# Reading the interface of a minibinder and an SCP2 domain

An arginine projects from a helical stretch of the target, with a leucine beside it and a proline one turn away, placing a charged hydrogen-bond donor amid nonpolar surface. The target is an SCP2 domain-containing protein from Actinomycetes, and the binder is a 94-residue minibinder.

Target sequence: MSFFKDGSEIDKYIGGVFREAGNHPRSGPKFRAANIVMRVIYTDPDFELTVALREDFQVACGPTDLKPDVTMTMPADVADQFWRGDYNLTIGLAKGQVKAKGPIGKILRLIPLTKPLFPMYRAQIAEKDRGVAREGGPR

Starting binder sequence: SKEKKKRKKKVEKELNNFVKKNKKKVAKFSKMFRILLISILIQLSIEEEDDDDYDSIDAVIEYVEKLDDFIKKDPDISKKERKFWKKVLKIFEN

Computed backbone of the complex, before any changes:
Amino acid sequence: MSFFKDGSEIDKYIGGVFREAGNHPRSGPKFRAANIVMRVIYTDPDFELTVALREDFQVACGPTDLKPDVTMTMPADVADQFWRGDYNLTIGLAKGQVKAKGPIGKILRLIPLTKPLFPMYRAQIAEKDRGVAREGGPR
Amino acid sequence: SKEKKKRKKKVEKELNNFVKKNKKKVAKFSKMFRILLISILIQLSIEEEDDDDYDSIDAVIEYVEKLDDFIKKDPDISKKERKFWKKVLKIFEN
């Protein structure tokens, strides 16, 4: 069973961190300067986000008129592990666990910009983590 | 800091020169290994601003160390790639 129950959780947490990226005081301007449209297709559960990383910053859920410059496909659990800082996306791309169509160099330039957002994601996901982790007992 | 920015530019120049000097050999490496090399060069090329942790030379070194952990364990990395990788690591040690 995947960590996310459905696409609404992906939108809440993964979509949420992308929205925070656009407003982050240090990384936000750099994300907007990337001037690309990125689509991420999640599996298990199935969901897609399209992020316009430009001055008119947008996060779109599902079908959209936004045309992506680059598309990635990954399991939703990989996305969770990435935003926790526990998954090396470059290695995932290199091994083919994360699939990409389009200019991969543009994705590689974005990866360092995400690092300041990891603590924010961990803080936001913490409530759900307590639900997942309670079988191991409190510590 | 000014010293860290200077070191980052020096490492970037040295690694670029090393890869360029060995371009024929690098072209024969696996796609996986080439992506790992290019990712380091990309991170080095990002201009450092106002003590941001993610774009500093220290952040690049930390990233390279994580790649080293992967390369040490991965059975698909060839002996030639491992030998080349050791030389890459030395560039970061100075």

All structures and binding outcomes here are computed predictions, not measurements.

In the starting design, the binder's second helix runs past target A94 and L108 to that arginine, R109, and the proline, P112. The acidic loop that follows meets target K30, and the third helix covers target T90, I91 and K95. Every mutation is in the binder. Each mutant is built on the running best, initially the starting design, and compared with it.

## 1. Mutant I46→N

I46→N is predicted to destabilize the complex greatly. This loop isoleucine rests against target P112. Asparagine instead hydrogen-bonds to target R109, and binder Y54 also loses touch with the proline. The new polar bond apparently cannot make up for nonpolar cover over the proline ring, and I46 stays.

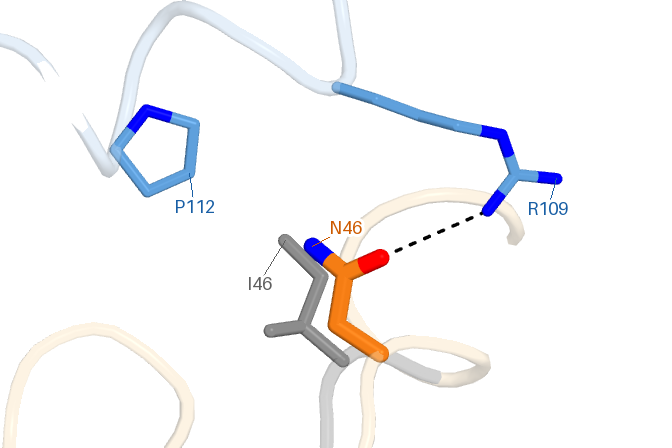
I46→N beside target R109 and P112, with the old side chain gray, the new one orange and target residues blue. Here and below, any dashes link polar atoms that lie close in one sampled model; the text counts only contacts that most of the models share.

## 2. Mutant I38→E, E49→K

With I38→E and E49→K, predicted binding is stronger, and this mutant becomes the running best. In the second helix, E38 reaches target L108, where isoleucine had no lasting contact. In the loop, K49 gives up the glutamate's salt bridge to target K30, while binder D74 gains one to target K95. This comparison alone cannot divide the credit.

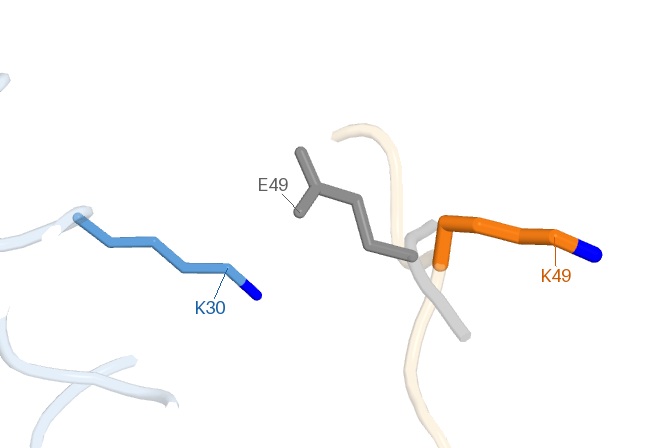
E49→K beside target K30.

## 3. Mutant I35→Q

I35→Q is predicted to stabilize the complex greatly and is carried forward. Both side chains lie against target A94 from the second helix, so the differences appear elsewhere. Binder Q43 gains a hydrogen bond to the backbone of target L108, I46 reaches target R109, and L67 reaches target T90. Meanwhile, binder E38 and S39 leave target L108, and I42 leaves target G105. Glutamine may let the helix settle differently in this sequence.

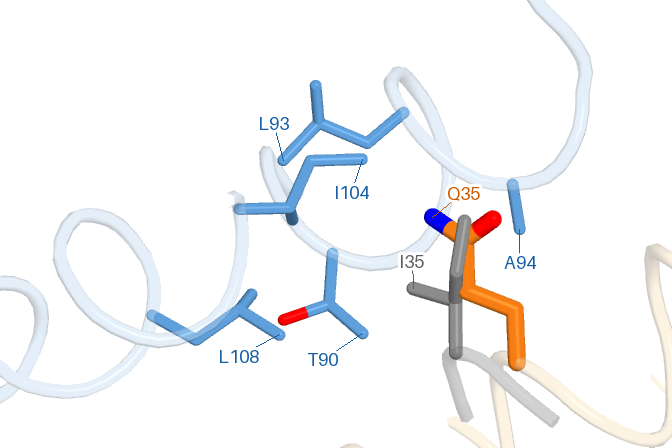
I35→Q among target T90, L93, A94, I104 and L108.

## 4. Mutant I46→Y, L67→V

Predicted binding is much weaker with I46→Y and L67→V, so neither is kept. In the running best, I46 touches target R109 and P112, and L67, in the third helix, touches target T90 and I91. The mutant cannot be placed reliably. Tyrosine may fit poorly or valine may fall short, but both ideas are conjecture.

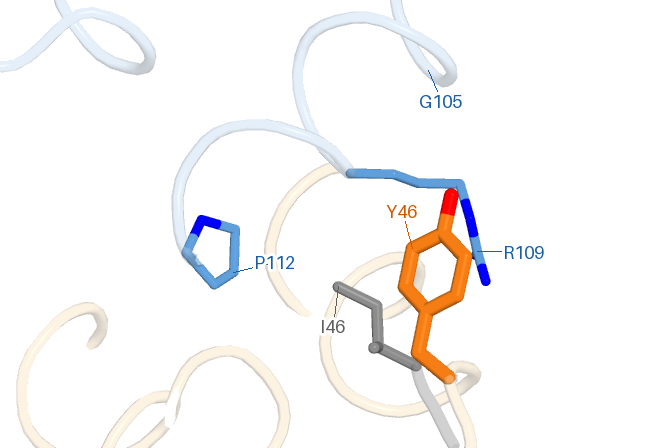
I46→Y laid onto the earlier design's pose, near target G105, R109 and P112.

## 5. Mutant Y63→L, K66→Q, L67→F

Together, Y63→L, K66→Q and L67→F are predicted to destabilize the complex severely and are dropped. All sit in the third helix. Leucine lacks the tyrosine's hydroxyl and loses the hydrogen bond to target T90, although Q66 gains one to target N88 and F67 retains target T90 and I91. Other losses, including binder E62's salt bridge to target K115, suggest a disturbance that spreads across the interface.

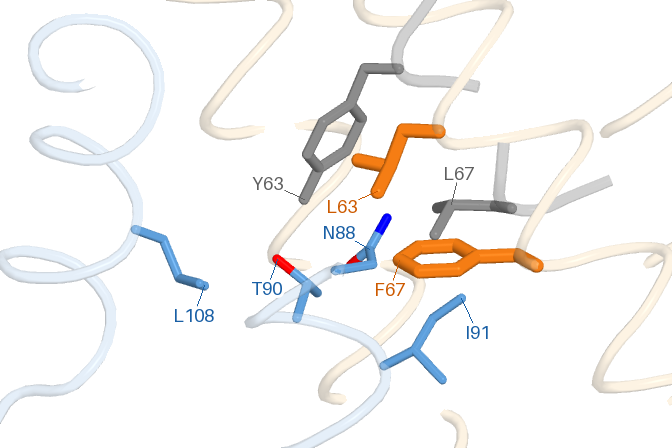
L67→F and Y63→L with target N88, T90, I91 and L108.

## 6. Mutant K49→E

The reversion K49→E makes predicted binding much weaker, so lysine stays. Glutamate now only grazes target K30, without its former salt bridge. Binder Q35 and L36 leave target A94, and Q43 loses its bond to the target backbone. Since K49 has no stable target partner, direct contacts do not explain its advantage; perhaps it tempers repulsion within the acidic loop.

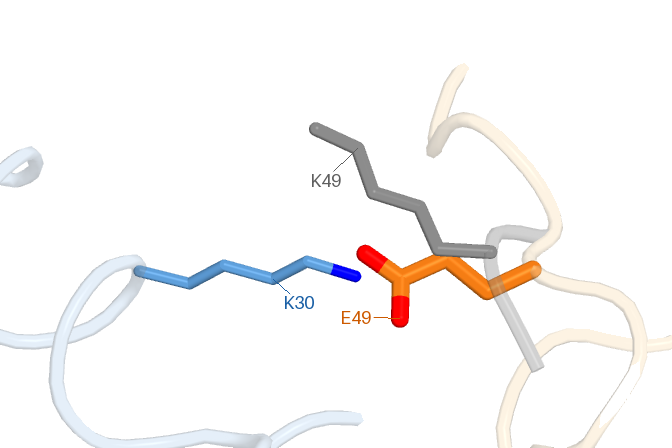
K49→E near target K30, with the old binder laid onto the new pose.

## 7. Mutant Q35→M, F70→N

A large predicted destabilization follows Q35→M and F70→N, and the pair is discarded. Methionine adds target L93 to the A94 contact. In the third helix, asparagine keeps target I91 but loses target K95. An aromatic ring may cover the lysine's hydrocarbon stem better than a short amide can, though neither mutation is tested alone.

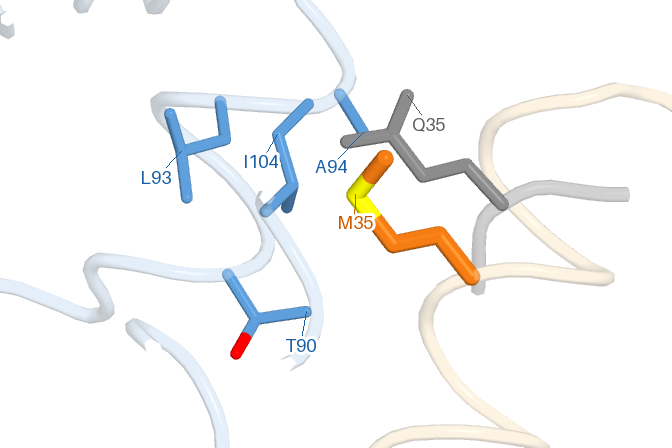
Q35→M with target T90, L93, A94 and I104.

## 8. Mutant Q35→R, I46→Q, F70→M

Combining Q35→R, I46→Q and F70→M leaves predicted binding far weaker, and the running best stands. The replaced residues meet three target patches: A94, R109 with P112, and I91 with K95. No dependable arrangement emerges for the mutant, so the loss cannot be traced to any one patch.

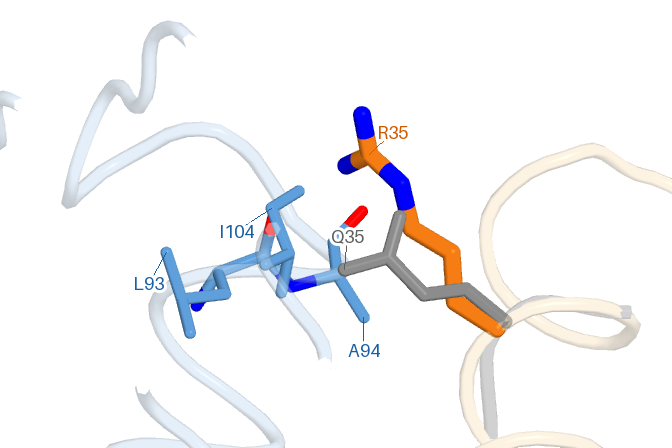
Q35→R laid onto the earlier design's pose, near target L93, A94 and I104.

## 9. Mutant S45→W, D74→W

S45→W and D74→W are predicted to destabilize the complex sharply and are set aside. S45, at the end of the second helix, hydrogen-bonds to target R109, while loop residue D74 has no persistent contact in the running best. The mutant's placement is uncertain, but a bulky indole in place of serine could remove that bond and crowd the arginine.

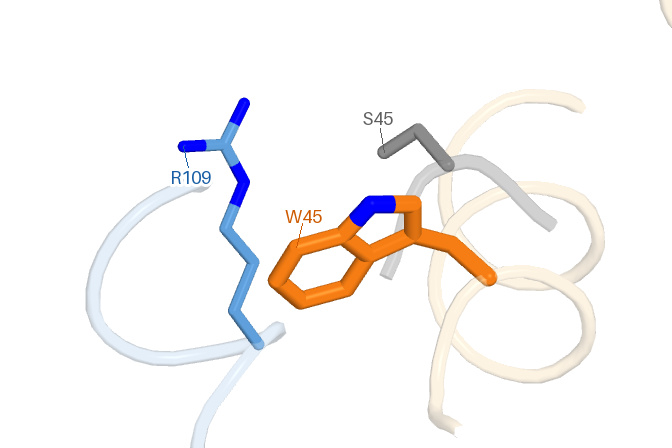
S45→W beside target R109.

## 10. Mutant Q35→I, Y54→W, D74→I

For Q35→I, Y54→W and D74→I, predicted binding is much weaker, and none is retained. I35 still meets target A94, and position 74 still lacks a partner. In the loop, W54 keeps target P112 but exchanges P116 for L113. Undoing the earlier glutamine gain or moving the aromatic ring could each contribute.

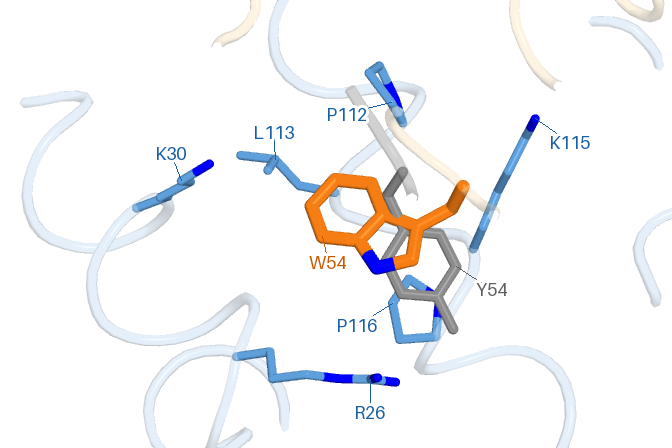
Y54→W among target R26, K30, P112, L113, K115 and P116.

## 11. Mutant I42→E, D52→P

The pair I42→E and D52→P is predicted to destabilize the complex greatly and goes no further. I42, in the second helix, lies against target L108 and R109, and loop residue D52 forms a salt bridge with target K30. The new contacts are unresolved. Plausibly, charge is unwelcome beside the leucine, or proline costs the loop both an ion pair and flexibility.

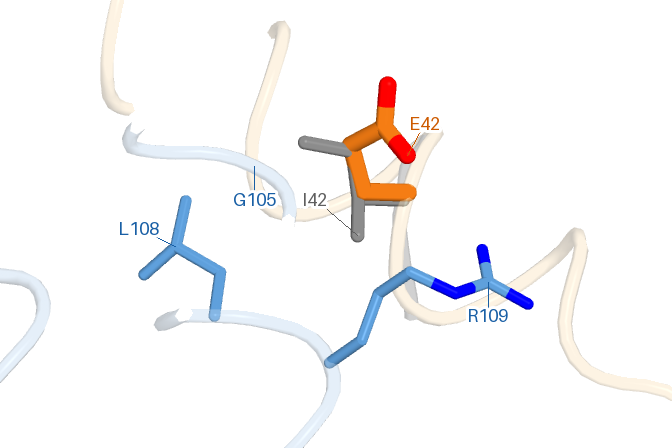
I42→E laid onto the earlier design's pose, near target G105, L108 and R109.

## 12. Mutant Q35→W, D50→Y, D74→Q

Predicted binding weakens with Q35→W, D50→Y and D74→Q, leaving the running best in place. Tryptophan spreads over target T90, L93, A94, I104 and L108 and hydrogen-bonds to the T90 backbone, while Q74 remains unengaged. However, Y50 replaces a loop salt bridge to target K30 with simple packing, binder E62 loses target K115, and L36 leaves target A94. A broader footprint for one residue need not improve the whole interface.

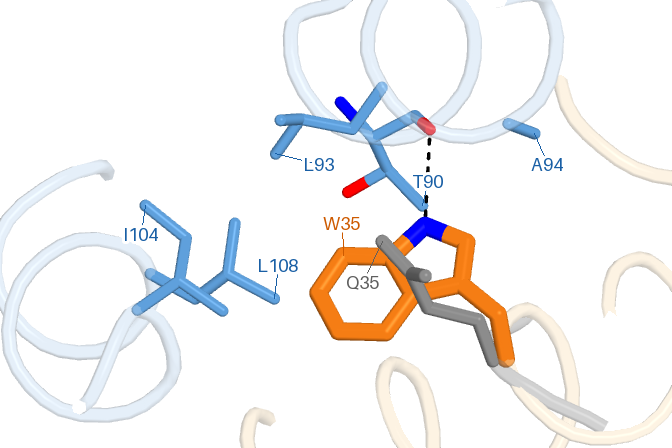
Q35→W among target T90, L93, A94, I104 and L108.

## 13. Mutant F70→W, D74→N

F70→W with D74→N gives far weaker predicted binding and is not adopted. F70 sits against target I91 and K95, whereas D74 has no regular partner. That makes the larger ring a reasonable suspect, but there is no trustworthy structure to confirm it.

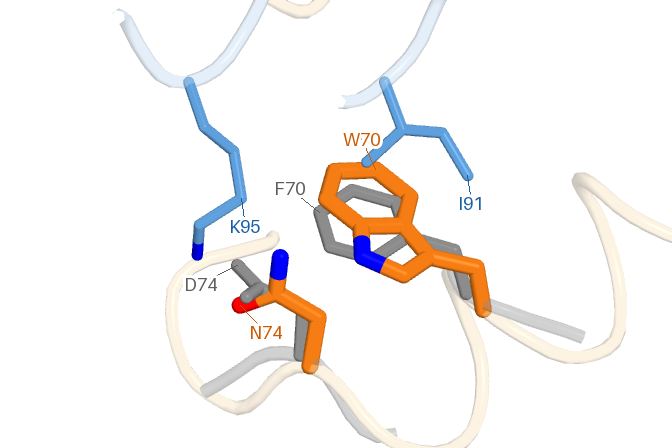
F70→W and D74→N laid onto the earlier design's pose, near target I91 and K95.

## 14. Mutant M32→E, Y63→H

M32→E and Y63→H are predicted to destabilize the complex, and both are left behind. In the second helix, E32 keeps target A94 and adds a salt bridge to target K95. H63 still touches target T90 but loses the hydrogen bond, and binder D52 loses its bridge to target K30. The new ion pair seems too little to offset the polar contacts surrendered.

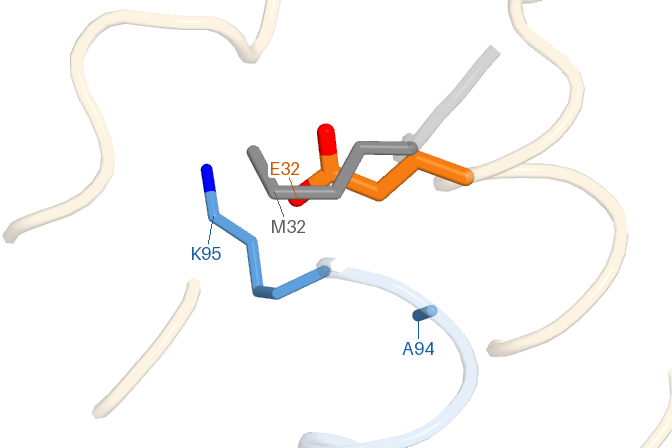
M32→E beside target A94 and K95.

## 15. Mutant L36→V, L67→Y

With L36→V and L67→Y, predicted binding falls steeply, so both leucines stay. L36, in the second helix, meets target A94, and L67 meets target T90 and I91. The mutant has no well-defined position on the target. Valine is shorter and less suited to helices, and tyrosine adds bulk and polarity; either might upset this packing.

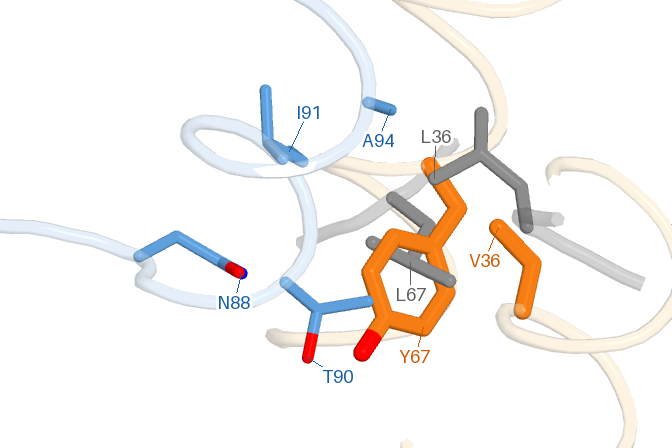
L67→Y and L36→V with target N88, T90, I91 and A94.

## 16. Mutant L67→F, D74→L

L67→F and D74→L bring a large predicted destabilization and are rejected. Of the two original residues, only L67 steadily touches the target, at T90 and I91, and the new contacts cannot be read with confidence. Valine, tyrosine and phenylalanine at 67 have all appeared in poor mutants, suggesting a preference for leucine's shape, though always alongside other mutations.

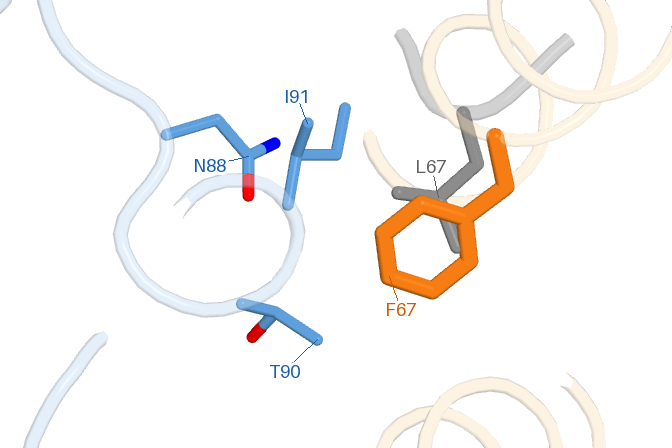
L67→F with target N88, T90 and I91.

## 17. Mutant Q35→I, D55→L, Y63→Q

Together, Q35→I, D55→L and Y63→Q are predicted to stabilize the complex, and all three enter the running best. I35 now reaches target I104 and L108 as well as A94. In the loop, L55 leans on target K30, where aspartate had no lasting contact. Q63 hydrogen-bonds to target N88, replacing tyrosine's bond to T90.

Binder L36 also gains target I91, and E38 and S39 return to target L108. Broader nonpolar packing may explain the gain, but no mutation is isolated. Glutamine beat isoleucine at 35 when changed alone, so the preference there may depend on the surrounding sequence.

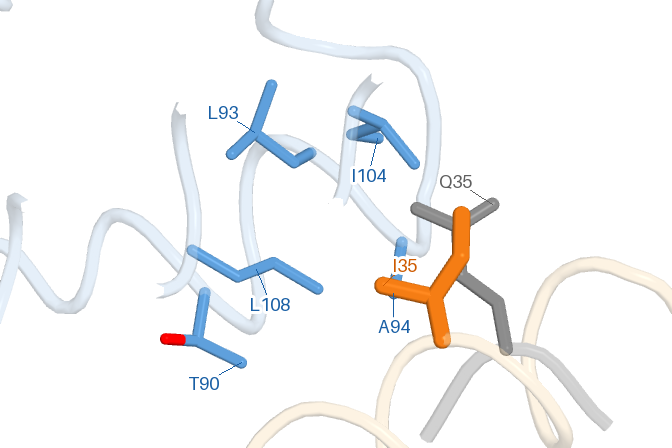
Q35→I among target T90, L93, A94, I104 and L108.

## 18. Mutant M32→F, D52→Y, Q63→W

Predicted binding is weaker with M32→F, D52→Y and Q63→W, which are not kept. F32 touches target A94 and K95, as methionine does. Y52 trades the salt bridge with target K30 for contact with R26, and W63 trades the hydrogen bond with target N88 for contact with T90. Binder L36 also leaves target I91 and A94. The added rings apparently fail to repay these losses.

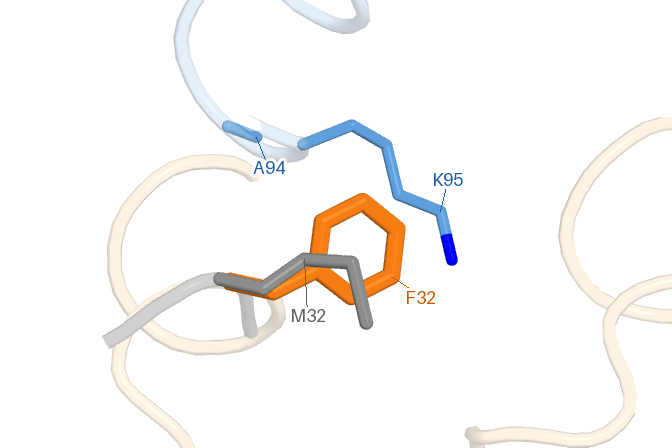
M32→F beside target A94 and K95.

## 19. Mutant E38→V, I46→W

E38→V and I46→W leave predicted binding essentially unchanged, so the running best is retained. Valine loses the contact with target L108. Tryptophan keeps target K30 and R109, exchanges P112 for L113, and hydrogen-bonds to the R109 backbone. Position 46 thus seems able to hold a large, mostly nonpolar ring even without the proline contact, although the two mutations may offset each other.

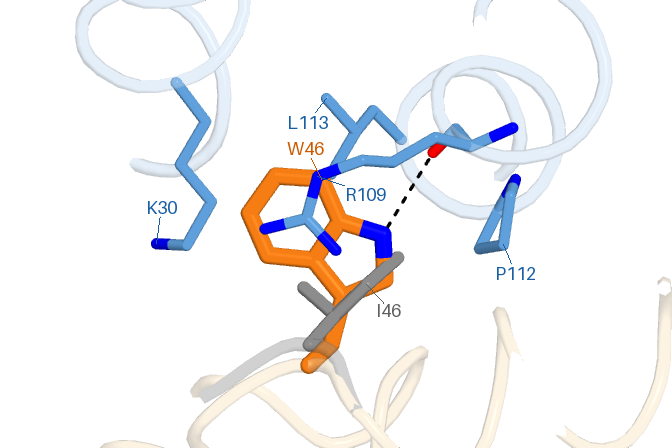
I46→W among target K30, R109, P112 and L113.

## The best design and what the target favors

The best design overall is mutant 17: SKEKKKRKKKVEKELNNFVKKNKKKVAKFSKMFRILLESILIQLSIEEKDDDDYLSIDAVIEQVEKLDDFIKKDPDISKKERKFWKKVLKIFEN

It differs from the start by I38→E, E49→K, D55→L and Y63→Q. Its predicted binding is much stronger than the starting design's, and its interface is modelled with confidence.

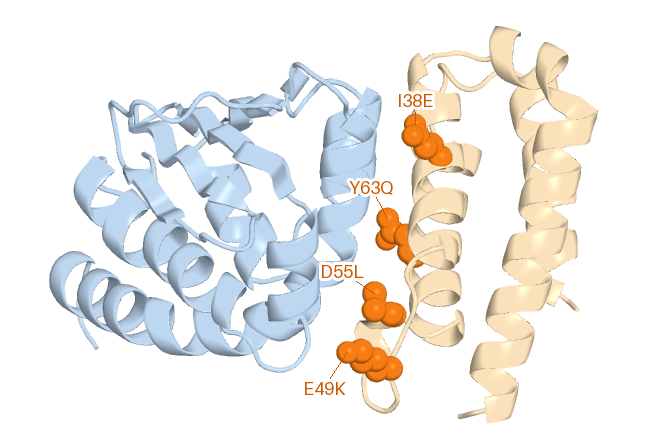
The whole final complex, with the target pale blue, the binder pale orange and side chains that differ from the start as orange spheres.

The predictions favor a nonpolar core: binder M32 and L36 around target A94, I42 against target L108 and R109, and L67 and F70 over target I91. Position 46 appears to need substantial nonpolar surface, as isoleucine or tryptophan supplies, while position 35 takes glutamine or isoleucine according to context.

Around that core, they favor a small hydrogen-bonding residue at 45 for target R109, tyrosine at 54 near target P116, and a residue at 63 that can hydrogen-bond to target N88 or T90. Binder D52, D53 and E62 pair with target K30, R26 and K115, respectively. Yet more acid is not always better: lysine is preferred to glutamate at 49, and the best design has leucine at 55.

The clearest things to avoid are asparagine at 46 and glutamate at 49, each tested alone. Less certainly, because the mutations came in groups, the predictions disfavor charge at 42, bulk at 45, replacing L67 or F70, and trading the loop's salt bridges for aromatic rings.